The target is the RNA polymerase sigma factor 70 region 4 type 2 domain-containing protein from Bacillota.

Target sequence: MLIYLLTLIDNEGDRQTFTAIYQEYHVQMEKVALRILSEHNDAEDAVQNAWIQVIKHFHKVSEIPCEELLFWLISITKNEALMILRKRRKTVPLENWDATTEVWNHDMNYQEIVALFTRLPETYRVTLEMKFLLQYTDHEIAQHLGISETAVSTRVNRGRTLLRELAIKEGLHL

Starting minibinder sequence: SSKTEGLTGAERKQLKEDRAIAIIPLMAKVDAYFLKRIAKSTSDKKKKRLSRRRNRVGNFLLRKLKATINSN

Folding the sequences together gives this model.
Amino acid sequence: MLIYLLTLIDNEGDRQTFTAIYQEYHVQMEKVALRILSEHNDAEDAVQNAWIQVIKHFHKVSEIPCEELLFWLISITKNEALMILRKRRKTVPLENWDATTEVWNHDMNYQEIVALFTRLPETYRVTLEMKFLLQYTDHEIAQHLGISETAVSTRVNRGRTLLRELAIKEGLHL
Amino acid sequence: SSKTEGLTGAERKQLKEDRAIAIIPLMAKVDAYFLKRIAKSTSDKKKKRLSRRRNRVGNFLLRKLKATINSN
């Protein structure tokens, strides 16, 4: 996908900037699209369409603060997945399109998120709370838990992935 | 924000994302606090009040999570 998308960009500096953005975010956009569409080919189409929109508006994208860029890319991905989902509705009886809307407009209450987090092993929960909620350094966590900094870094990286997956899941059902 | 000066684009993005997903452990801590308070209550009226507060605070944190993930 990336090599194809780069053929749509004429400026070398813009290709370098786009490559950095793509490498940082494409996995998360793919997960979002797949959660909405539940079909890999449609999810790939949604992500490709989202990146084409990013390229068409690249002058605006390059101006977005880094801390906001993820949420902007997720918004575009959701919109493109919605367009594909609407095309599916044209082949579904009218009385059944509400079920499709319900699937991905469903508000998950906060208790479901809490339940998913509390199912994590205690060692992960404590490490994640210290790192992300209390903003402890890996060194401070290692001293507190009596483990190596390498073990802390491994738990933090795995925990970040788990929390990202939870946040994306809830953003799709929200 | 202004405190991200001197970081790479990837590092700034990771800090923003980490701030957003930190809301999940906060939600769990707050929910556990209310559940402990409800369990200690001997009054059904007090349990109902605490349950309404639990839901309001939990749903507020959920809206903050959604807004942070979806912000421009």

All structures and binding effects described here are computed predictions, not measurements.

What does D18F, in the binder's first helix, do to the starting design? It is predicted to weaken binding greatly. D18 rests against the target's F132 and forms a salt bridge with target R160. Phenylalanine removes the charge and adds a bulky ring that may not fit, though the model finds no reliable placement to show this. The starting design remains the template, the best design so far, on which each change is made.

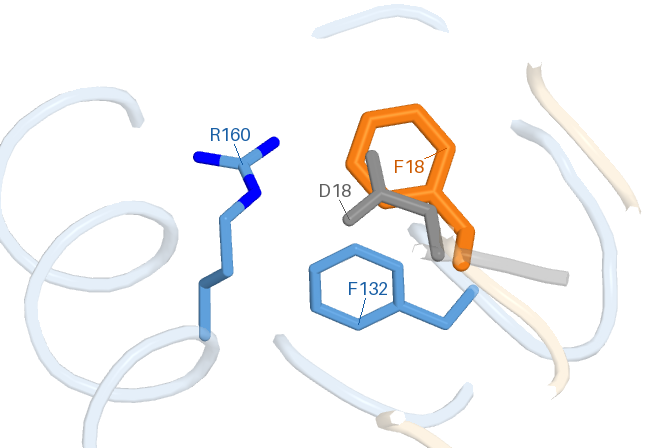
D18F near target F132 and R160, laid onto the earlier pose, with the old side chain gray, the new one orange and target residues blue. Here and below, any dashes link polar atoms that lie close in one sampled model; the discussion ignores those that don't recur across predictions.

How does R54I, in the second helix, fare? This design is predicted to bind much worse. R54 makes a hydrogen bond with target Y110 that involves backbone atoms. Isoleucine is shorter, branched and nonpolar, so it may lack the reach or polarity needed here, but its position on the target is uncertain.

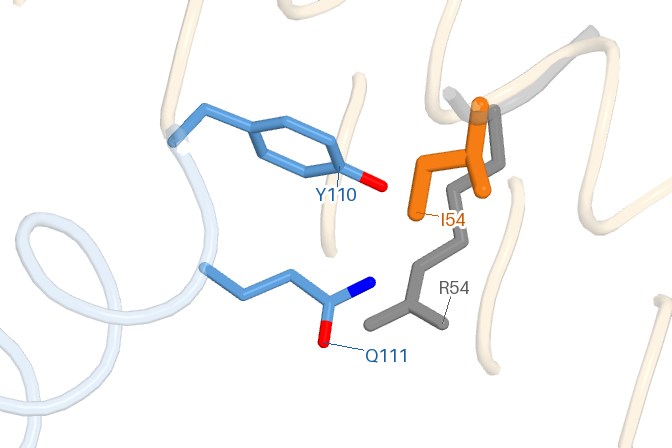
R54I laid onto the earlier pose, with target Y110 and Q111.

What about K66Y, farther along the second helix? By the model, it is far less likely to bind. K66 has no consistent contact with the target, and the tyrosine version cannot be placed with confidence, so the contacts leave this loss unexplained.

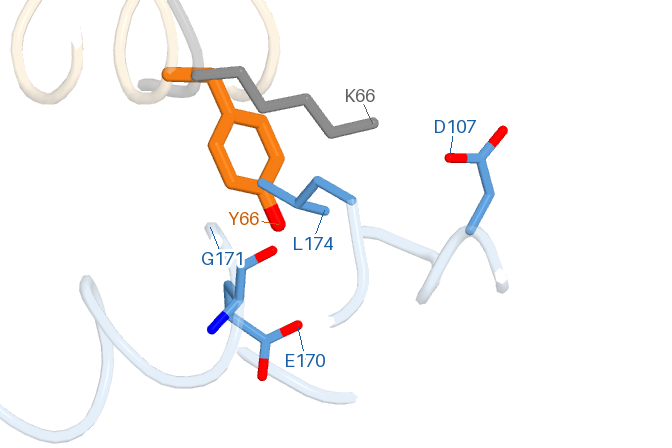
K66Y laid onto the earlier pose, with target D107, E170, G171 and L174.

What happens with M27R in the first helix? The change is predicted to weaken binding sharply. M27 lies against target Y110 and I113, a largely nonpolar surface well suited to methionine. No dependable pose emerges with arginine, plausibly because covering a charge there is costly.

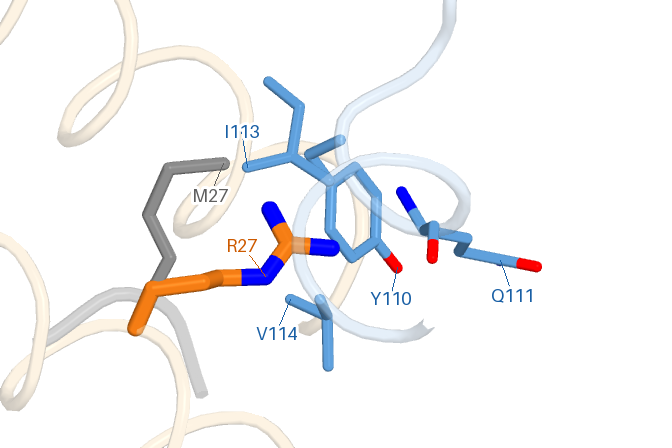
M27R laid onto the earlier pose, with target Y110, Q111, I113 and V114.

And I21D, on the same helix? It is predicted to bind far worse. I21 nestles against target R160 and L163. An aspartate might seem a natural partner for the arginine, but it gives up the hydrocarbon surface that suits the leucine. That is a likely cost, although the model settles on no clear arrangement.

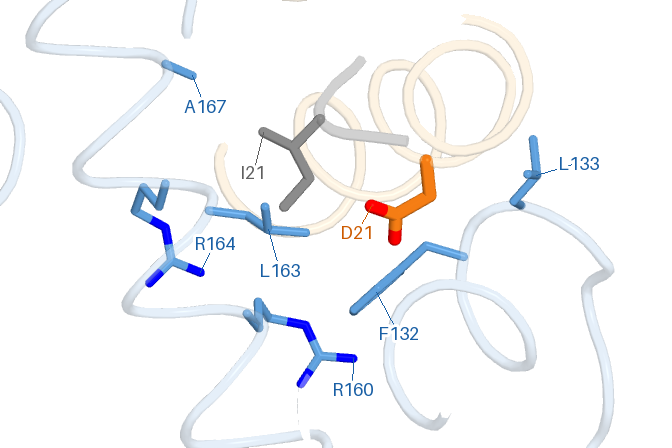
I21D laid onto the earlier pose, with target F132, L133, R160, L163, R164 and A167.

How does R54E compare with the template? It is much less likely to bind, by the model. The pose in which R54 bonds to target Y110 is no longer predicted with confidence. Glutamate is polar, so polarity alone seems insufficient, and arginine's length or positive charge may matter.

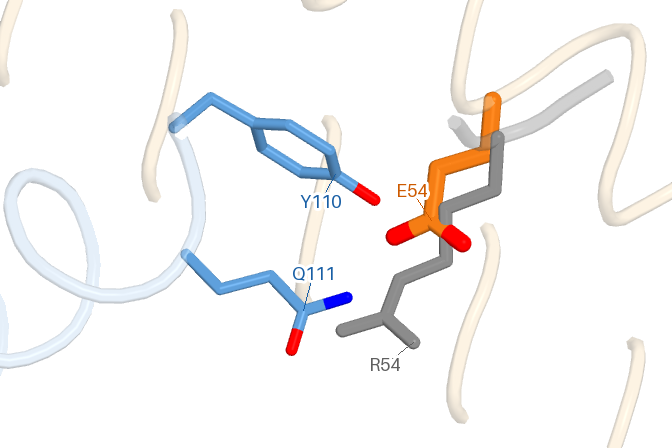
R54E laid onto the earlier pose, with target Y110 and Q111.

What does N55D do at the neighboring position? It is predicted to strengthen binding. N55 forms a hydrogen bond with target Y110, whereas D55, similar in shape but negatively charged, only grazes target Q111 as the binder shifts. These contacts do not account for the gain. N55D is carried forward in the template.

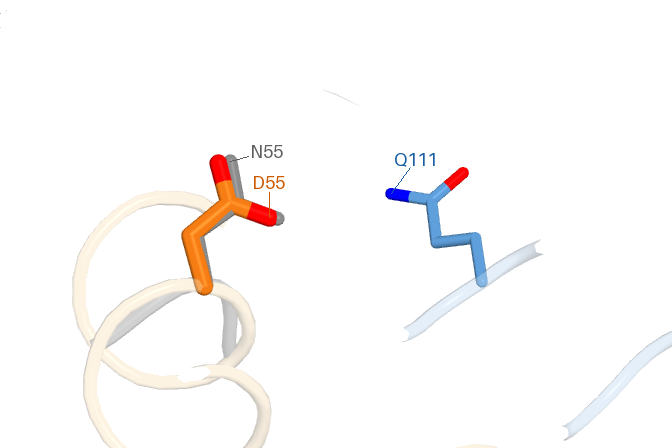
N55D with target Q111, the old binder laid onto the new pose.

What follows from P25A, within the first helix? This design is predicted to bind much better. In the template, P25 touches target F117 and E129, and A25 keeps only F117. The binder resettles, bringing I21 against target L128 and F132, and D55 against Y110. Meanwhile I24 loses target L163, and L65 and K66 lose target L172.

Proline lacks the backbone NH that a helix uses for hydrogen bonding, so alanine probably allows a more regular helix that fits the nonpolar surface more closely. The template now carries P25A/N55D.

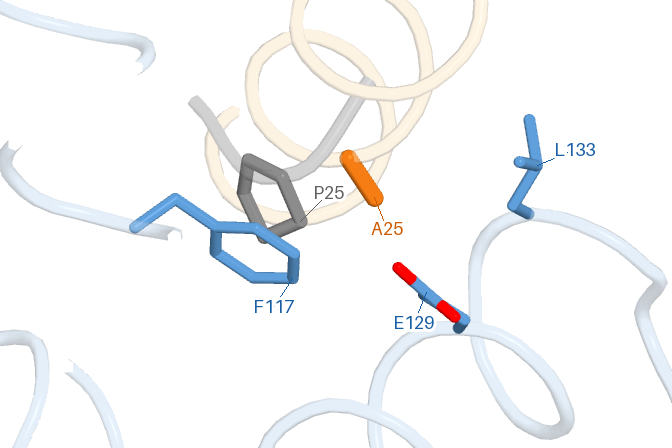
P25A with target F117, E129 and L133, the old binder laid onto the new pose.

What is the effect of R54S on this template? It is predicted to weaken binding. R54 now lies along target Y110 and Q111, while the short serine holds no lasting contact. The binder moves, with N59 leaving Y110, L62 and L65 meeting target W104, and N70 meeting target V103. As with isoleucine and glutamate, a loss of reach or positive charge could be responsible.

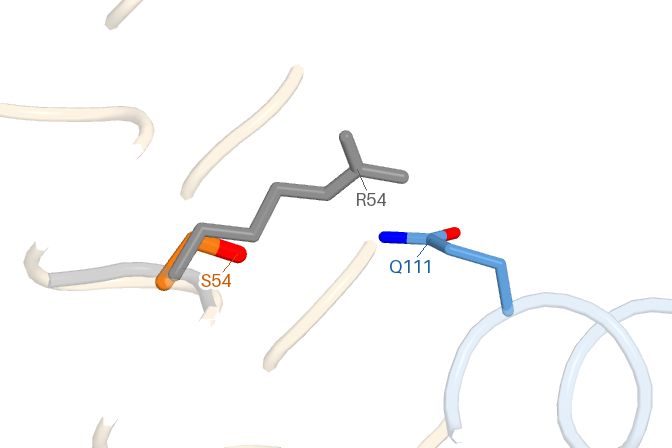
R54S with target Q111, the old binder laid onto the new pose.

What about G58K, a turn along the second helix? The model makes this design less likely to bind. G58 only brushes target Y110, whereas lysine leans on it and forms a salt bridge with target D107. Binder M27 and D31 also gain interactions with Y110.

However, binder D55 loses its hydrogen bond to Y110 and ends up near the like-charged D107, while A28 and D31 lose target F117 and V114, respectively. The new salt bridge apparently does not repay these disruptions.

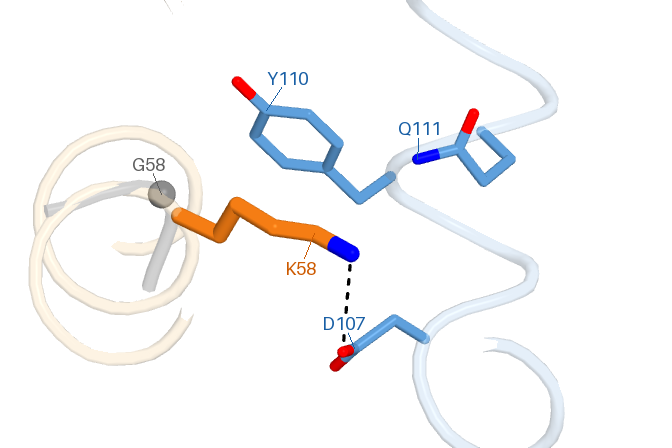
G58K with target D107, Y110 and Q111, the old binder laid onto the new pose.

How does L62K, another turn along, work out? Predicted binding is about the same. L62 rests on target N109 and Y110. In a shifted pose, lysine instead touches target I113 and forms a hydrogen bond with the backbone of target M108. The exchange seems roughly even, and the template keeps leucine.

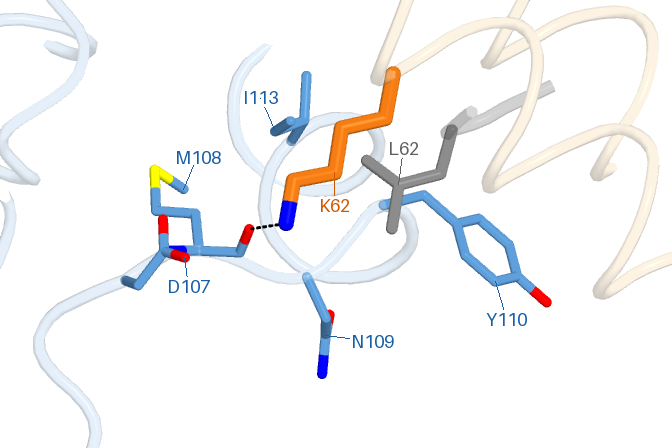
L62K with target D107, M108, N109, Y110 and I113.

What does M27E bring to the first helix? It is predicted to bind far worse. Glutamate keeps methionine's contact with target Y110 but loses I113, and the binder shifts so that its K29 meets target F71. Since both charges fare badly at position 27, the site probably needs a nonpolar side chain.

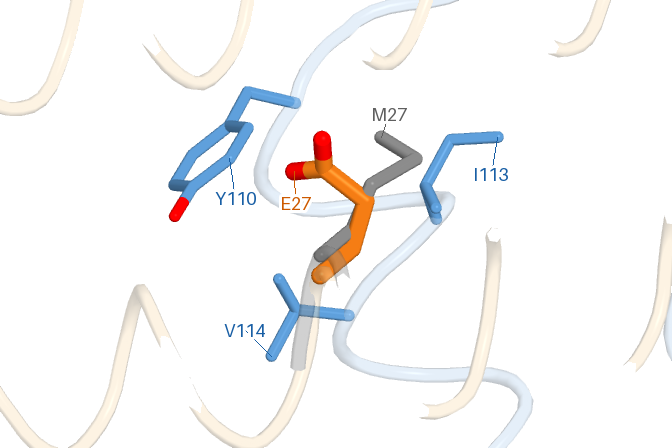
M27E with target Y110, I113 and V114, the old binder laid onto the new pose.

What happens with D18Q? Binding is predicted to change little, and the template stays. Glutamine remains against target F132 but loses the salt bridge to R160. As the pose adjusts, binder E17 pairs with R160 and binder Q14 leaves it, so E17 may be compensating. This suggests that the trouble with D18F, tried on the starting design, goes beyond lost charge to the ring's bulk or nonpolar character.

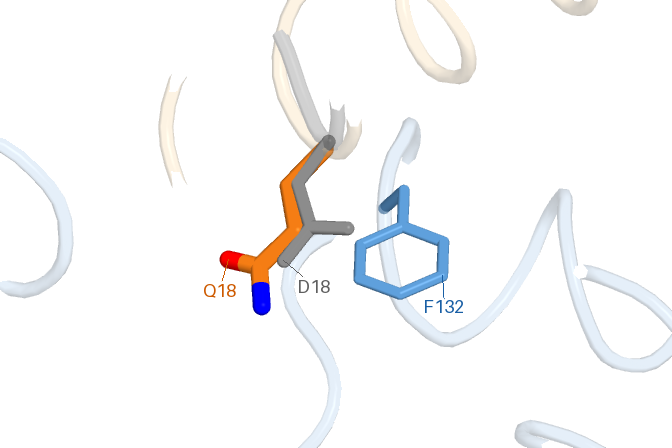
D18Q with target F132, the old binder laid onto the new pose.

And L62G, which removes a second-helix side chain altogether? By the model, it is about as likely to bind as the template. Leucine's contacts with target N109 and Y110 give way to a faint touch on target W104. Together with L62K, this implies that the leucine contributes little. The change is not kept.

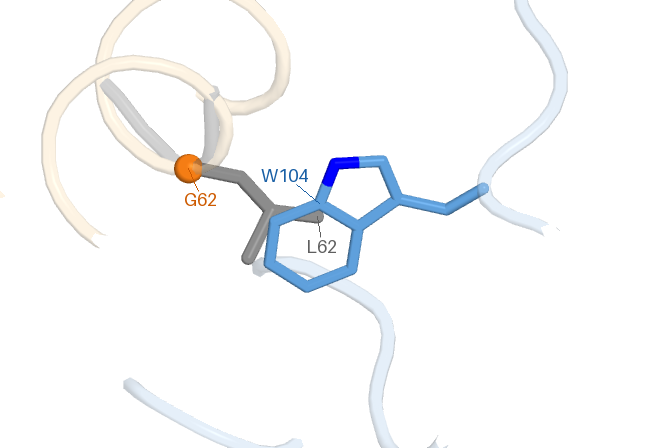
L62G with target W104, the old binder laid onto the new pose.

Where does E17S, in the first helix, lead? It is predicted to bind about as well, and is not adopted. The salt bridge from E17 to target R164 disappears, and serine just skims target L174. In the shifted pose, binder L26 and Y33 reach target F71 and P65, respectively, while binder K29 stops resting on target E129. The salt bridge appears dispensable, perhaps because the new contacts offset its loss.

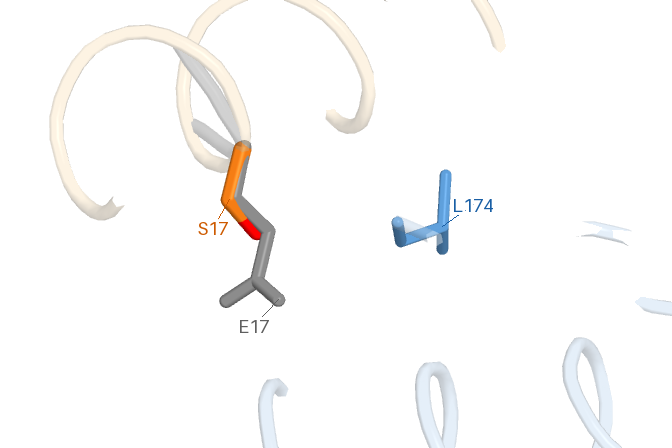
E17S with target L174, the old binder laid onto the new pose.

What does G58M do in the second helix? It leaves predicted binding essentially unchanged. Methionine settles against target Y110, which glycine scarcely reaches, while binder Q14 loses target R160. There is evidently room for a long side chain, so lysine's penalty here more likely stems from its charge and the accompanying rearrangement. The template keeps glycine.

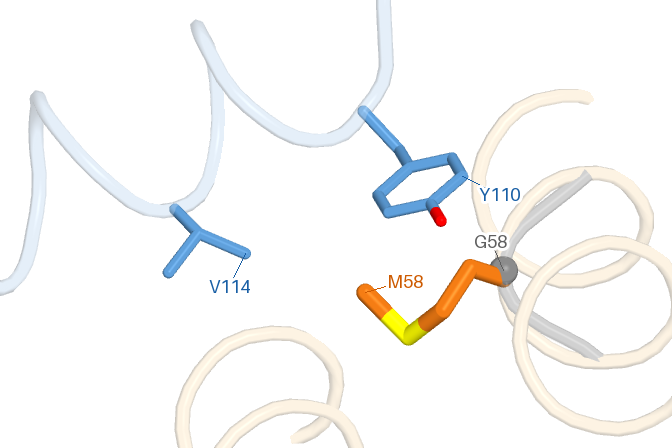
G58M with target Y110 and V114, the old binder laid onto the new pose.

The best design overall is P25A/N55D, which has a confidently modelled interface and is predicted to bind much better than the start.

Final sequence: SSKTEGLTGAERKQLKEDRAIAIIALMAKVDAYFLKRIAKSTSDKKKKRLSRRRDRVGNFLLRKLKATINSN

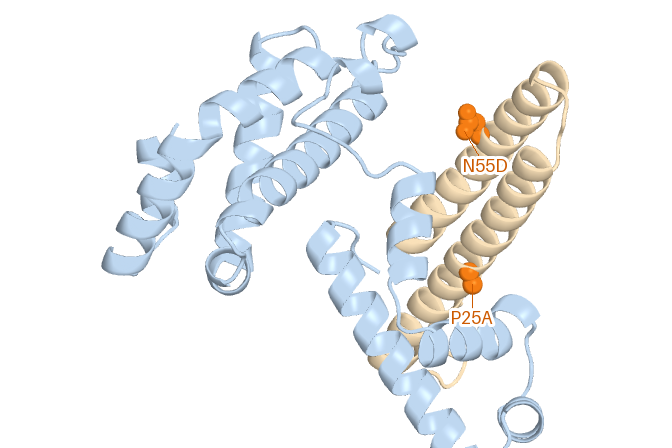
The whole final complex, with the target pale blue, the binder pale orange and the side chains that differ from the start as orange spheres.

For this target, the predictions favor a first helix with a nonpolar face. Binder I21 sits against target L128, F132, R160 and L163, and binder M27 against Y110 and I113. Between them, small, helix-friendly A25 joins I24 and A28 on target F117. On the second helix, the predictions favor arginine at 54 and aspartate at 55, both engaging target Y110.

Other positions look more forgiving. Binder position 18 accepts aspartate or glutamine, 17 glutamate or serine, 58 glycine or methionine, and 62 leucine, lysine or glycine, though these alternatives were tried only singly. The predictions argue against proline at 25, aspartate at 21, either charge at 27, phenylalanine at 18, lysine at 58, tyrosine at 66 and replacing R54. Above all, they favor preserving the nonpolar fit and the contacts around target Y110 over adding a salt bridge at their expense.